User: What is the target, and where does the antibody sit on it?

Expert: It is ErpA, an iron-sulfur cluster insertion protein from Clostridiaceae, or possibly one domain of it. The site spans a helical face, neighbouring strands and loops. All structures and binding outcomes here are computational estimates, and none has been measured.

User: Here are the sequences, with the antibody Fv numbered sequentially along each chain.

Target: MDKIIISEEAYKEFKEFLDENEVDNYSIRVNLAGFGCSGPAFNISVDDAKEGDITQKVNDIVFVVEEKLVDEFGGFKLLSTEENEGRGLSLKPIIESESGGCGSCGGGCH

Starting design: VH: QVQLKQSGPGLVQPSQSLSITCTVSGFSLTNYQVHWVRQSPGKGLEWLGVINLGGKTLYNTPFTSRLSINKDNSKSQVFFKMNSLQSNDTAIYYCARPEEVLSKGFAYWGQGTLVTVSA VL: DILLTQSPVILSVSPGERVSFSCRASQSVSVYLHWYQQRTNGSPRLLIKYAKVLQSGIPSRFSGSGSGTDFTLSINSVESEDIADYYCQQTKSGLTTFGAGTKLELK

A model of the two together, with the target as the first chain:
Amino acid sequence: MDKIIISEEAYKEFKEFLDENEVDNYSIRVNLAGFGCSGPAFNISVDDAKEGDITQKVNDIVFVVEEKLVDEFGGFKLLSTEENEGRGLSLKPIIESESGGCGSCGGGCH
Amino acid sequence: QVQLKQSGPGLVQPSQSLSITCTVSGFSLTNYQVHWVRQSPGKGLEWLGVINLGGKTLYNTPFTSRLSINKDNSKSQVFFKMNSLQSNDTAIYYCARPEEVLSKGFAYWGQGTLVTVSA
Amino acid sequence: DILLTQSPVILSVSPGERVSFSCRASQSVSVYLHWYQQRTNGSPRLLIKYAKVLQSGIPSRFSGSGSGTDFTLSINSVESEDIADYYCQQTKSGLTTFGAGTKLELK
Repeated sequence: MDKIIISEEAYKEFKEFLDENEVDNYSIRVNLAGFGCSGPAFNISVDDAKEGDITQKVNDIVFVVEEKLVDEFGGFKLLSTEENEGRGLSLKPIIESESGGCGSCGGGCH
Repeated sequence: QVQLKQSGPGLVQPSQSLSITCTVSGFSLTNYQVHWVRQSPGKGLEWLGVINLGGKTLYNTPFTSRLSINKDNSKSQVFFKMNSLQSNDTAIYYCARPEEVLSKGFAYWGQGTLVTVSA
Repeated sequence: DILLTQSPVILSVSPGERVSFSCRASQSVSVYLHWYQQRTNGSPRLLIKYAKVLQSGIPSRFSGSGSGTDFTLSINSVESEDIADYYCQQTKSGLTTFGAGTKLELK
């Protein structure tokens, strides 16, 4: 049932992010923003649930995700900086795809 | 591709206002915050402020009384305005964006706008 | 404000040498420390994020280390295109700050 995996530490860090950005509507949509060197990239927006969305409440936050994205990625995990091995707060798919579209991170993505 | 393009250089009289437009492409201003940084001989790189996804702002303390950042999401434009310029405000002004919405550090930078405050 | 002190002010090296840049924070910034390169007439270029993570497109000769208050950027074999100013930035605080920079030049 849980399509968003989030620890207490990650929730606190994400809440700080929302507060710093003065987001005061906690209906948070996860979107596919594209593909980069590390695979799919996701972003967030403030949006209400619509027909065809999966919702999950975590404390005072309601995460909203299109069902198609849950089917493709199995759901999402929100990692704190520490959980992400010091790489910062991050939103990642549960089902990880193979390599991204760049092929070589040493050459840059253009 | 992500791009941030700034309006051209400016010559500003003392005590006048500076306005710079940062036009973005390859992303939506509803999904990413945009930061402003300047670089001067006297103070080096100095963070000025940010406008967030929802249009709220946070300004560095010395600038709170004279800095105004706004945006128009539909035009993909961020507007930087600073009042009461002095000679030590001569600098290159940049807009910048993180790599991903939740990440820190600035992966994308505008080309910079040289602003000279005449003596 | 969190103060970042970079040392030395200038590094003079020959091509092929290993070089290290220091950044020290006035209080712990954990891993929220990023490194930038700026060439003459260029915008800053993100090299290293979160102290140690190489940014996409940056040559593997660049590396970063440290956490807390003491951070190091290293180039294991300097090339002529590495001649630039190097800056650290902390983002632990919502009022992010930069170091004053270290200039890398060729002997």

If this design acquires heavy-chain asparagine 31 to glycine, which way does binding move?

Expert: Probably nowhere; it stays flat. Asn31, in CDR-H1, rests against target Asn43, which glycine only grazes. That contact seems to matter little here. The starting design remains the incumbent, the best so far.

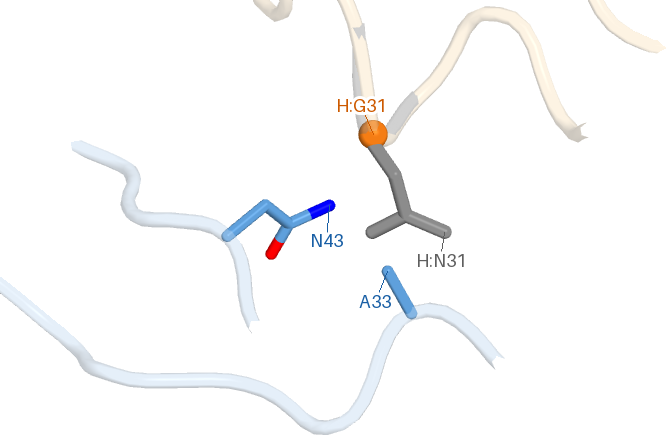
Heavy-chain asparagine 31 to glycine near target Ala33 and Asn43, with the old binder laid onto the new pose, the old side chain gray, the new orange and target residues blue. Dashes in these pictures mark polar contacts in a single prediction; a bond that most other predictions lack is treated as absent in the text.

User: Determine whether binding rises after heavy-chain asparagine 52 to arginine.

Expert: No, it is predicted to fall. Asn52, in CDR-H2, hydrogen-bonds to the backbone of target Asn21. With arginine the antibody cannot be placed reliably, perhaps because the side chain is too long.

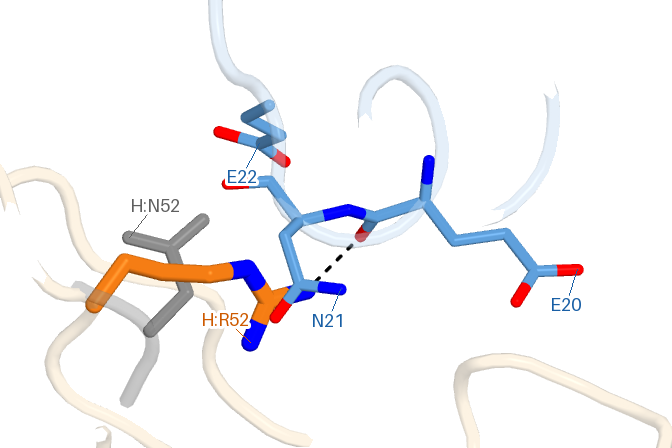
Heavy-chain asparagine 52 to arginine near target Glu20, Asn21 and Glu22.

User: How does light-chain serine 56 to glycine look?

Expert: Unremarkable, with predicted binding unchanged. Ser56, in CDR-L2, only brushes target Gly108 and Cys109, and glycine makes no lasting contact. The incumbent stays.

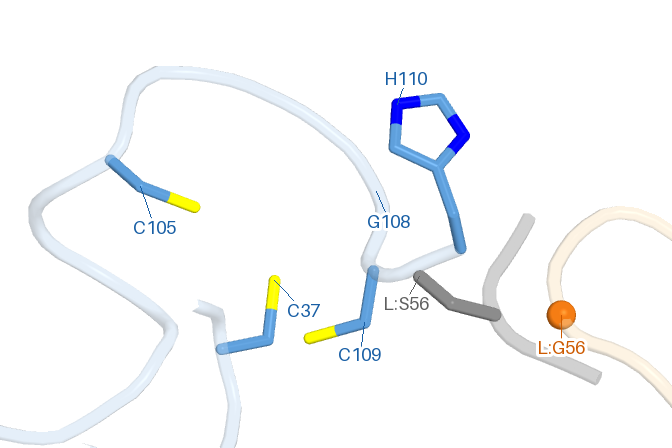
Light-chain serine 56 to glycine near target Gly108, Cys109 and His110.

User: Suppose the incumbent acquires light-chain valine 53 to leucine. Where does binding go?

Expert: Downward, most likely. Val53, in CDR-L2, lies against target Arg87. Leucine leaves the pose uncertain, so its extra length may fit poorly against that loop.

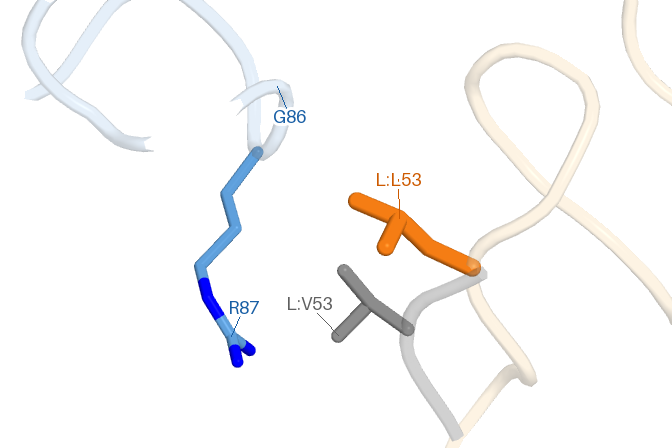
Light-chain valine 53 to leucine near target Gly86 and Arg87.

User: Does binding rise after heavy-chain leucine 53 to aspartate?

Expert: No, it falls in the prediction. Leu53, in CDR-H2, leans on target Ile44, and aspartate yields no dependable pose. Burying a charge against a hydrophobic side chain is probably costly.

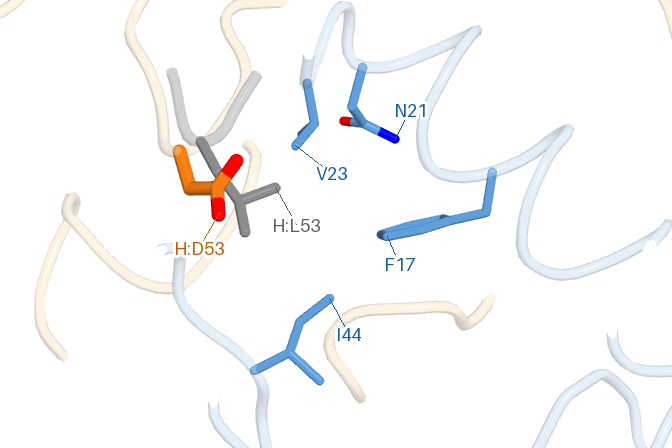
Heavy-chain leucine 53 to aspartate, laid onto the earlier design's pose, near target Phe17, Val23 and Ile44.

User: How does heavy-chain asparagine 52 to lysine look?

Expert: Poor; predicted binding deteriorates. As with arginine, the pose is unresolved. Despite nearby target glutamates, a long positive side chain seems a poor substitute for asparagine's short hydrogen-bonding amide.

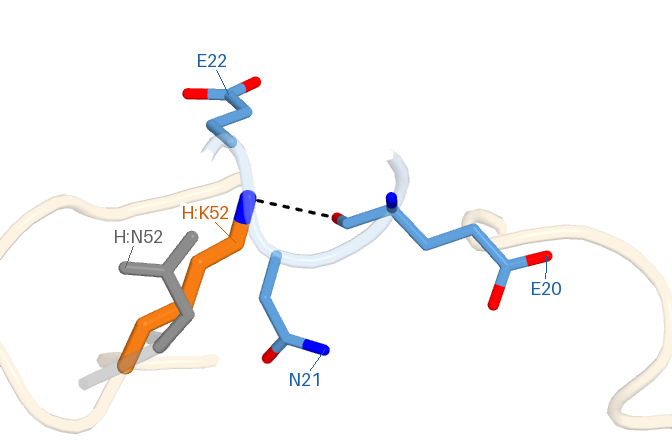
Heavy-chain asparagine 52 to lysine near target Glu20, Asn21 and Glu22.

User: With heavy-chain leucine 102 to phenylalanine, which way would binding move?

Expert: Downward, most likely. Leu102, in CDR-H3, nestles among target Phe14, Phe17, Leu89 and Ser90. Phenylalanine gives no trustworthy placement, suggesting that this largely hydrophobic pocket cannot take a rigid ring.

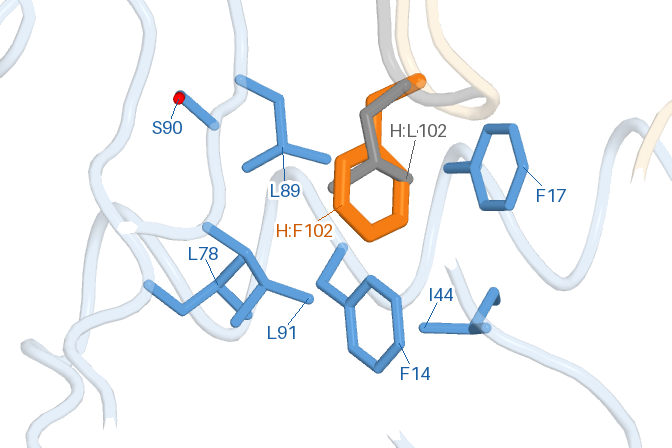
Heavy-chain leucine 102 to phenylalanine near target Phe14, Phe17, Leu89 and Ser90.

User: Determine whether binding rises after heavy-chain phenylalanine 106 to tryptophan.

Expert: Yes, it is predicted to rise, and this design becomes the incumbent. Neither residue at this CDR-H3 position steadily touches the target, so contacts don't explain the gain. The larger ring might support the loop from within.

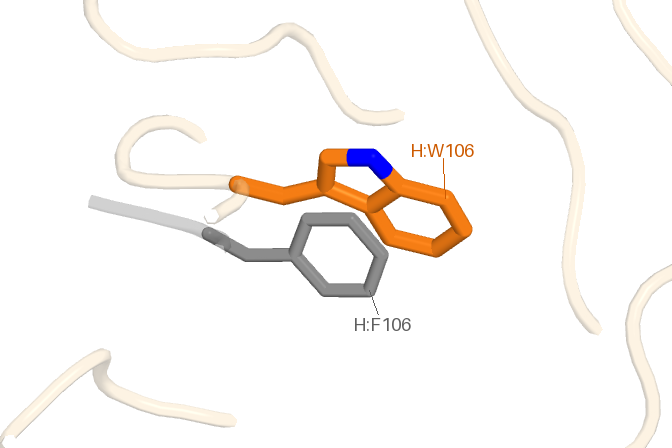
Heavy-chain phenylalanine 106 to tryptophan, with no target residue close enough to draw.

User: How does heavy-chain tyrosine 108 to phenylalanine look?

Expert: Unremarkable; computed binding holds level. Neither ring, at the end of CDR-H3, keeps contact with the target, so the hydroxyl appears dispensable. The incumbent retains tyrosine.

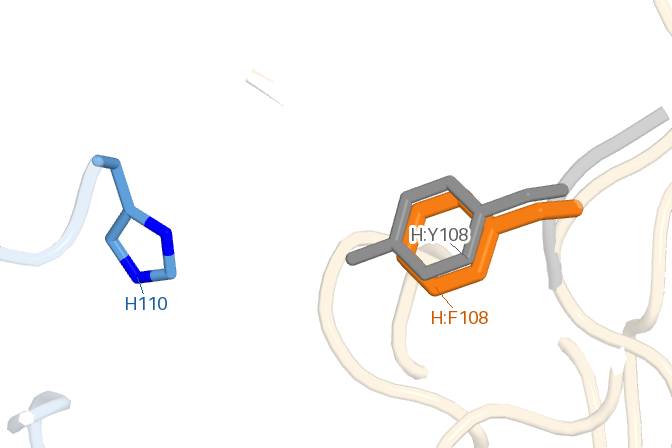
Heavy-chain tyrosine 108 to phenylalanine near target His110.

User: If the incumbent acquires heavy-chain leucine 53 to phenylalanine, where does binding go?

Expert: Upward, most likely. In the incumbent, Leu53 only skims target Ile44 and Ser45. Phenylalanine presses against both, plus target Phe17, Val23 and Val46, apparently filling a hydrophobic patch, which also fits aspartate's poor showing.

Elsewhere, heavy-chain Leu58 gains contact with target Glu22, while heavy-chain Asn31 loses a hydrogen bond to the target's Ile44 backbone. The mutation is carried forward.

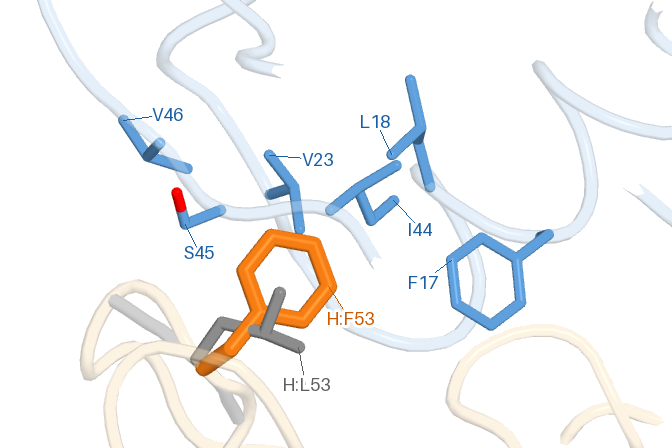
Heavy-chain leucine 53 to phenylalanine near target Phe17, Val23, Ile44, Ser45 and Val46.

User: Does binding rise after heavy-chain glycine 54 to aspartate?

Expert: No, it is predicted to fall sharply. Gly54 just reaches target Val46, whereas aspartate holds no steady contact. Heavy-chain Phe53 also loses target Phe17 and Val46, and heavy-chain Leu58 loses target Glu22. A negative side chain near these acidic residues may displace CDR-H2, or the loop may need glycine's flexibility.

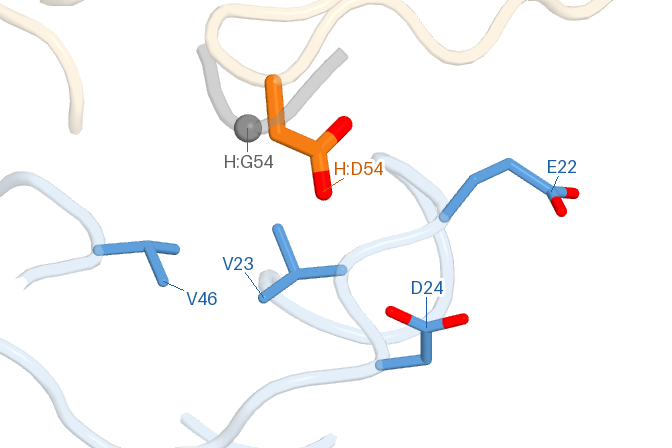
Heavy-chain glycine 54 to aspartate near target Glu22, Val23, Asp24 and Val46.

User: How does heavy-chain lysine 56 to phenylalanine look?

Expert: Very poor; predicted binding deteriorates steeply. Lys56, in CDR-H2, lies along target Glu22 and forms a salt bridge with target Asp24. Phenylalanine cannot pair with that charge, which may be why no reliable pose emerges.

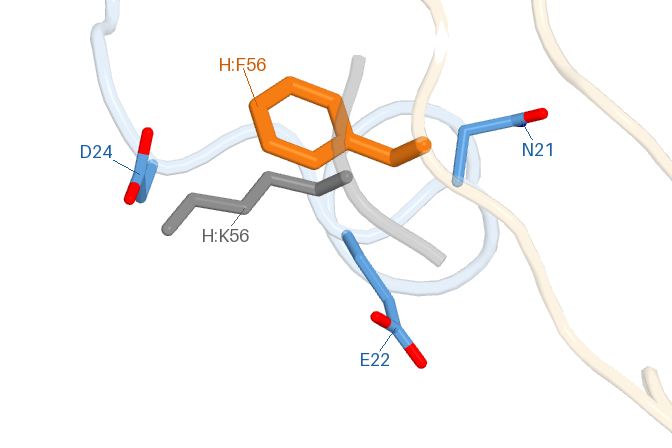
Heavy-chain lysine 56 to phenylalanine near target Asn21, Glu22 and Asp24.

User: Given light-chain tyrosine 32 to tryptophan, which direction would binding take?

Expert: Downward, most likely. Tyr32, in CDR-L1, hydrogen-bonds to target Glu13 and Thr81. Tryptophan lacks the hydroxyl and hardly meets either residue.

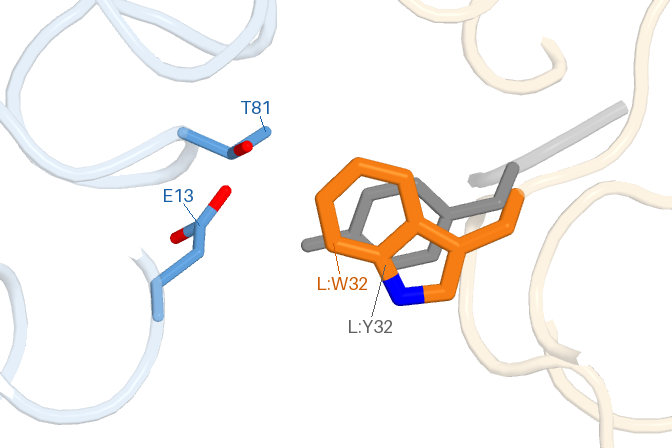
Light-chain tyrosine 32 to tryptophan near target Glu13 and Thr81.

User: Determine whether binding rises after light-chain tyrosine 32 to lysine.

Expert: No, the prediction has it falling. Lysine forms a salt bridge with target Glu13 but gives up target Thr81. Both substitutions suggest that tyrosine's value lies in engaging the two together.

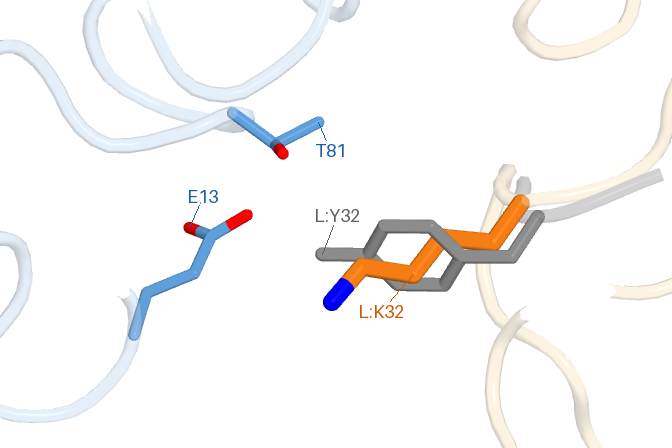
Light-chain tyrosine 32 to lysine near target Glu13 and Thr81.

User: How does heavy-chain glutamine 33 to leucine look?

Expert: Promising: predicted binding improves. Gln33, in CDR-H1, scarcely reaches target Phe17 and Asn21, while leucine settles against both. A nonpolar side chain plausibly suits the aromatic ring better.

The heavy chain also readjusts. Its Asn31 regains the hydrogen bond to the target's Ile44 backbone, and its Tyr32 meets target Asn43. Its Asn52 trades packing against target Asn21 for a hydrogen bond to the target's Glu22 backbone, and its Phe53 lets go of target Ser45 and Val46. This design is the new incumbent.

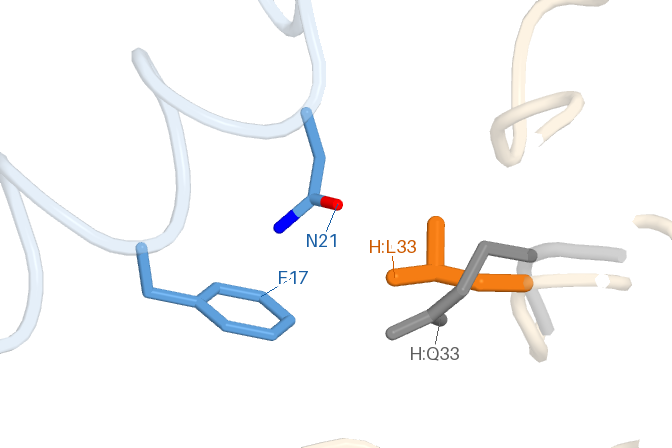
Heavy-chain glutamine 33 to leucine near target Phe17 and Asn21.

User: Suppose it acquires heavy-chain leucine 102 to glutamine. Which way does binding move?

Expert: Downward, most likely. Glutamine keeps target Leu89 but loses target Phe14, Phe17 and Ser90. Taken with the phenylalanine result, this suggests the pocket selects for both leucine's shape and its hydrophobicity.

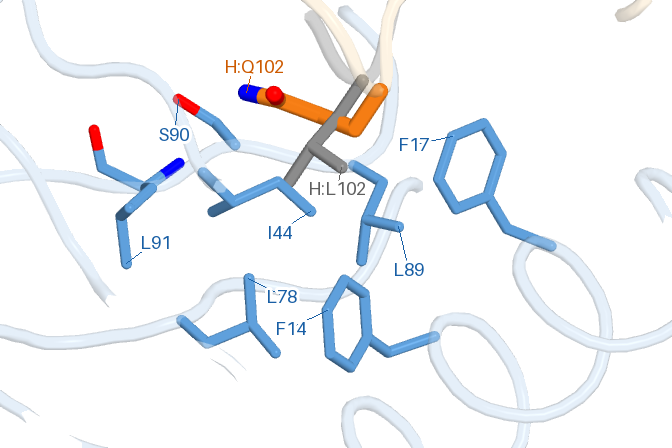
Heavy-chain leucine 102 to glutamine near target Phe14, Phe17, Leu89 and Ser90.

User: Does binding rise after heavy-chain asparagine 31 to serine?

Expert: No, it is expected to fall. Both residues touch target Asn43 and hydrogen-bond to it and to the target's Ile44 backbone, so contacts don't explain the loss. Glycine's neutral result comes from the starting design, where Asn31 is less engaged.

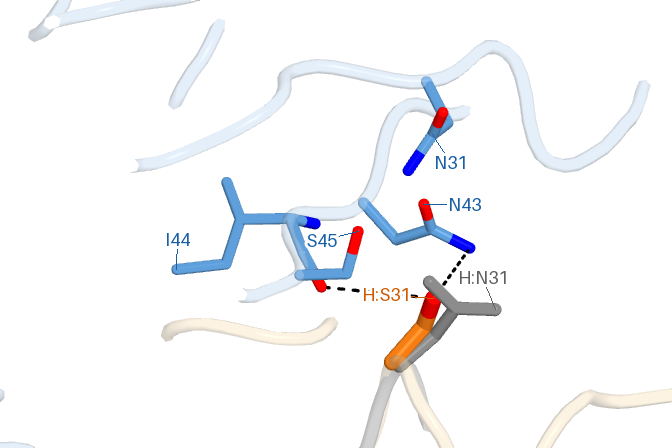
Heavy-chain asparagine 31 to serine near target Asn43, Ile44 and Ser45.

User: How does light-chain glycine 94 to aspartate look?

Expert: Poor; modelled binding deteriorates. Gly94, in CDR-L3, lightly touches target Glu20, and aspartate presses against it. The closer contact brings two negative charges together, which probably outweighs any packing benefit.

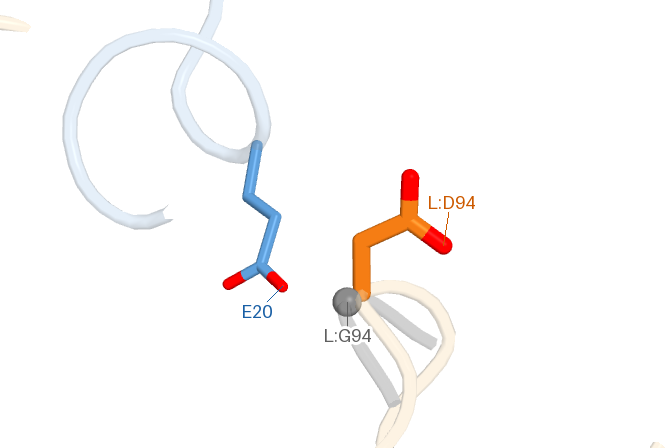
Light-chain glycine 94 to aspartate near target Glu20.

User: Which design is best overall?

Expert: The one with three heavy-chain mutations: glutamine 33 to leucine, leucine 53 to phenylalanine and phenylalanine 106 to tryptophan. It is predicted to bind far better than the start, with a confidently modelled interface.

Final design: VH: QVQLKQSGPGLVQPSQSLSITCTVSGFSLTNYLVHWVRQSPGKGLEWLGVINFGGKTLYNTPFTSRLSINKDNSKSQVFFKMNSLQSNDTAIYYCARPEEVLSKGWAYWGQGTLVTVSA VL: DILLTQSPVILSVSPGERVSFSCRASQSVSVYLHWYQQRTNGSPRLLIKYAKVLQSGIPSRFSGSGSGTDFTLSINSVESEDIADYYCQQTKSGLTTFGAGTKLELK

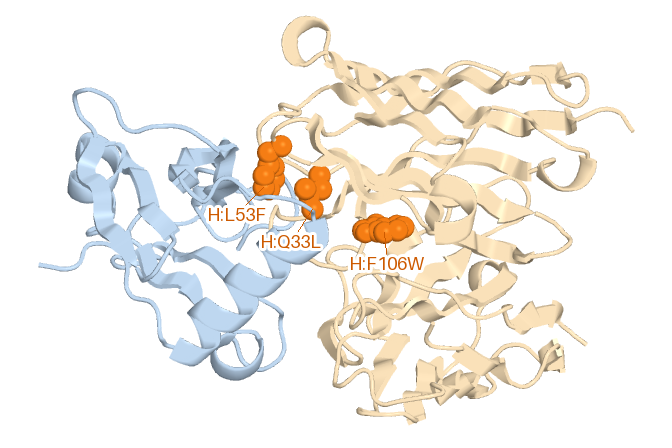
The whole final complex, with the target pale blue, the binder pale orange and the side chains that differ from the start as orange spheres.

User: So what does this target want from a binder?

Expert: The predictions favor a hydrophobic centre around target Phe17, supplied by the heavy chain: leucine at 33, phenylalanine at 53 and a snug leucine at 102. Tryptophan at heavy-chain 106 helps without steady target contact.

Around that centre, they favor asparagines at heavy-chain 31 and 52 for hydrogen bonds to the target backbone, and lysine at heavy-chain 56 for target Asp24. Light-chain Tyr32 bridges target Glu13 and Thr81, and compact light-chain Val53 suits target Arg87.

Other contacts are modelled but untested by mutation, including heavy-chain Val101 with target Asn43 and Ile44, heavy-chain Lys104's salt bridge with target Glu20, and light-chain Tyr50 with target Arg87 and Gly88.

The predictions disfavor aspartate at heavy-chain 53 or 54 or light-chain 94, long positive side chains at heavy-chain 52, an aromatic ring at heavy-chain 56, and a bulkier or polar replacement for heavy-chain Leu102.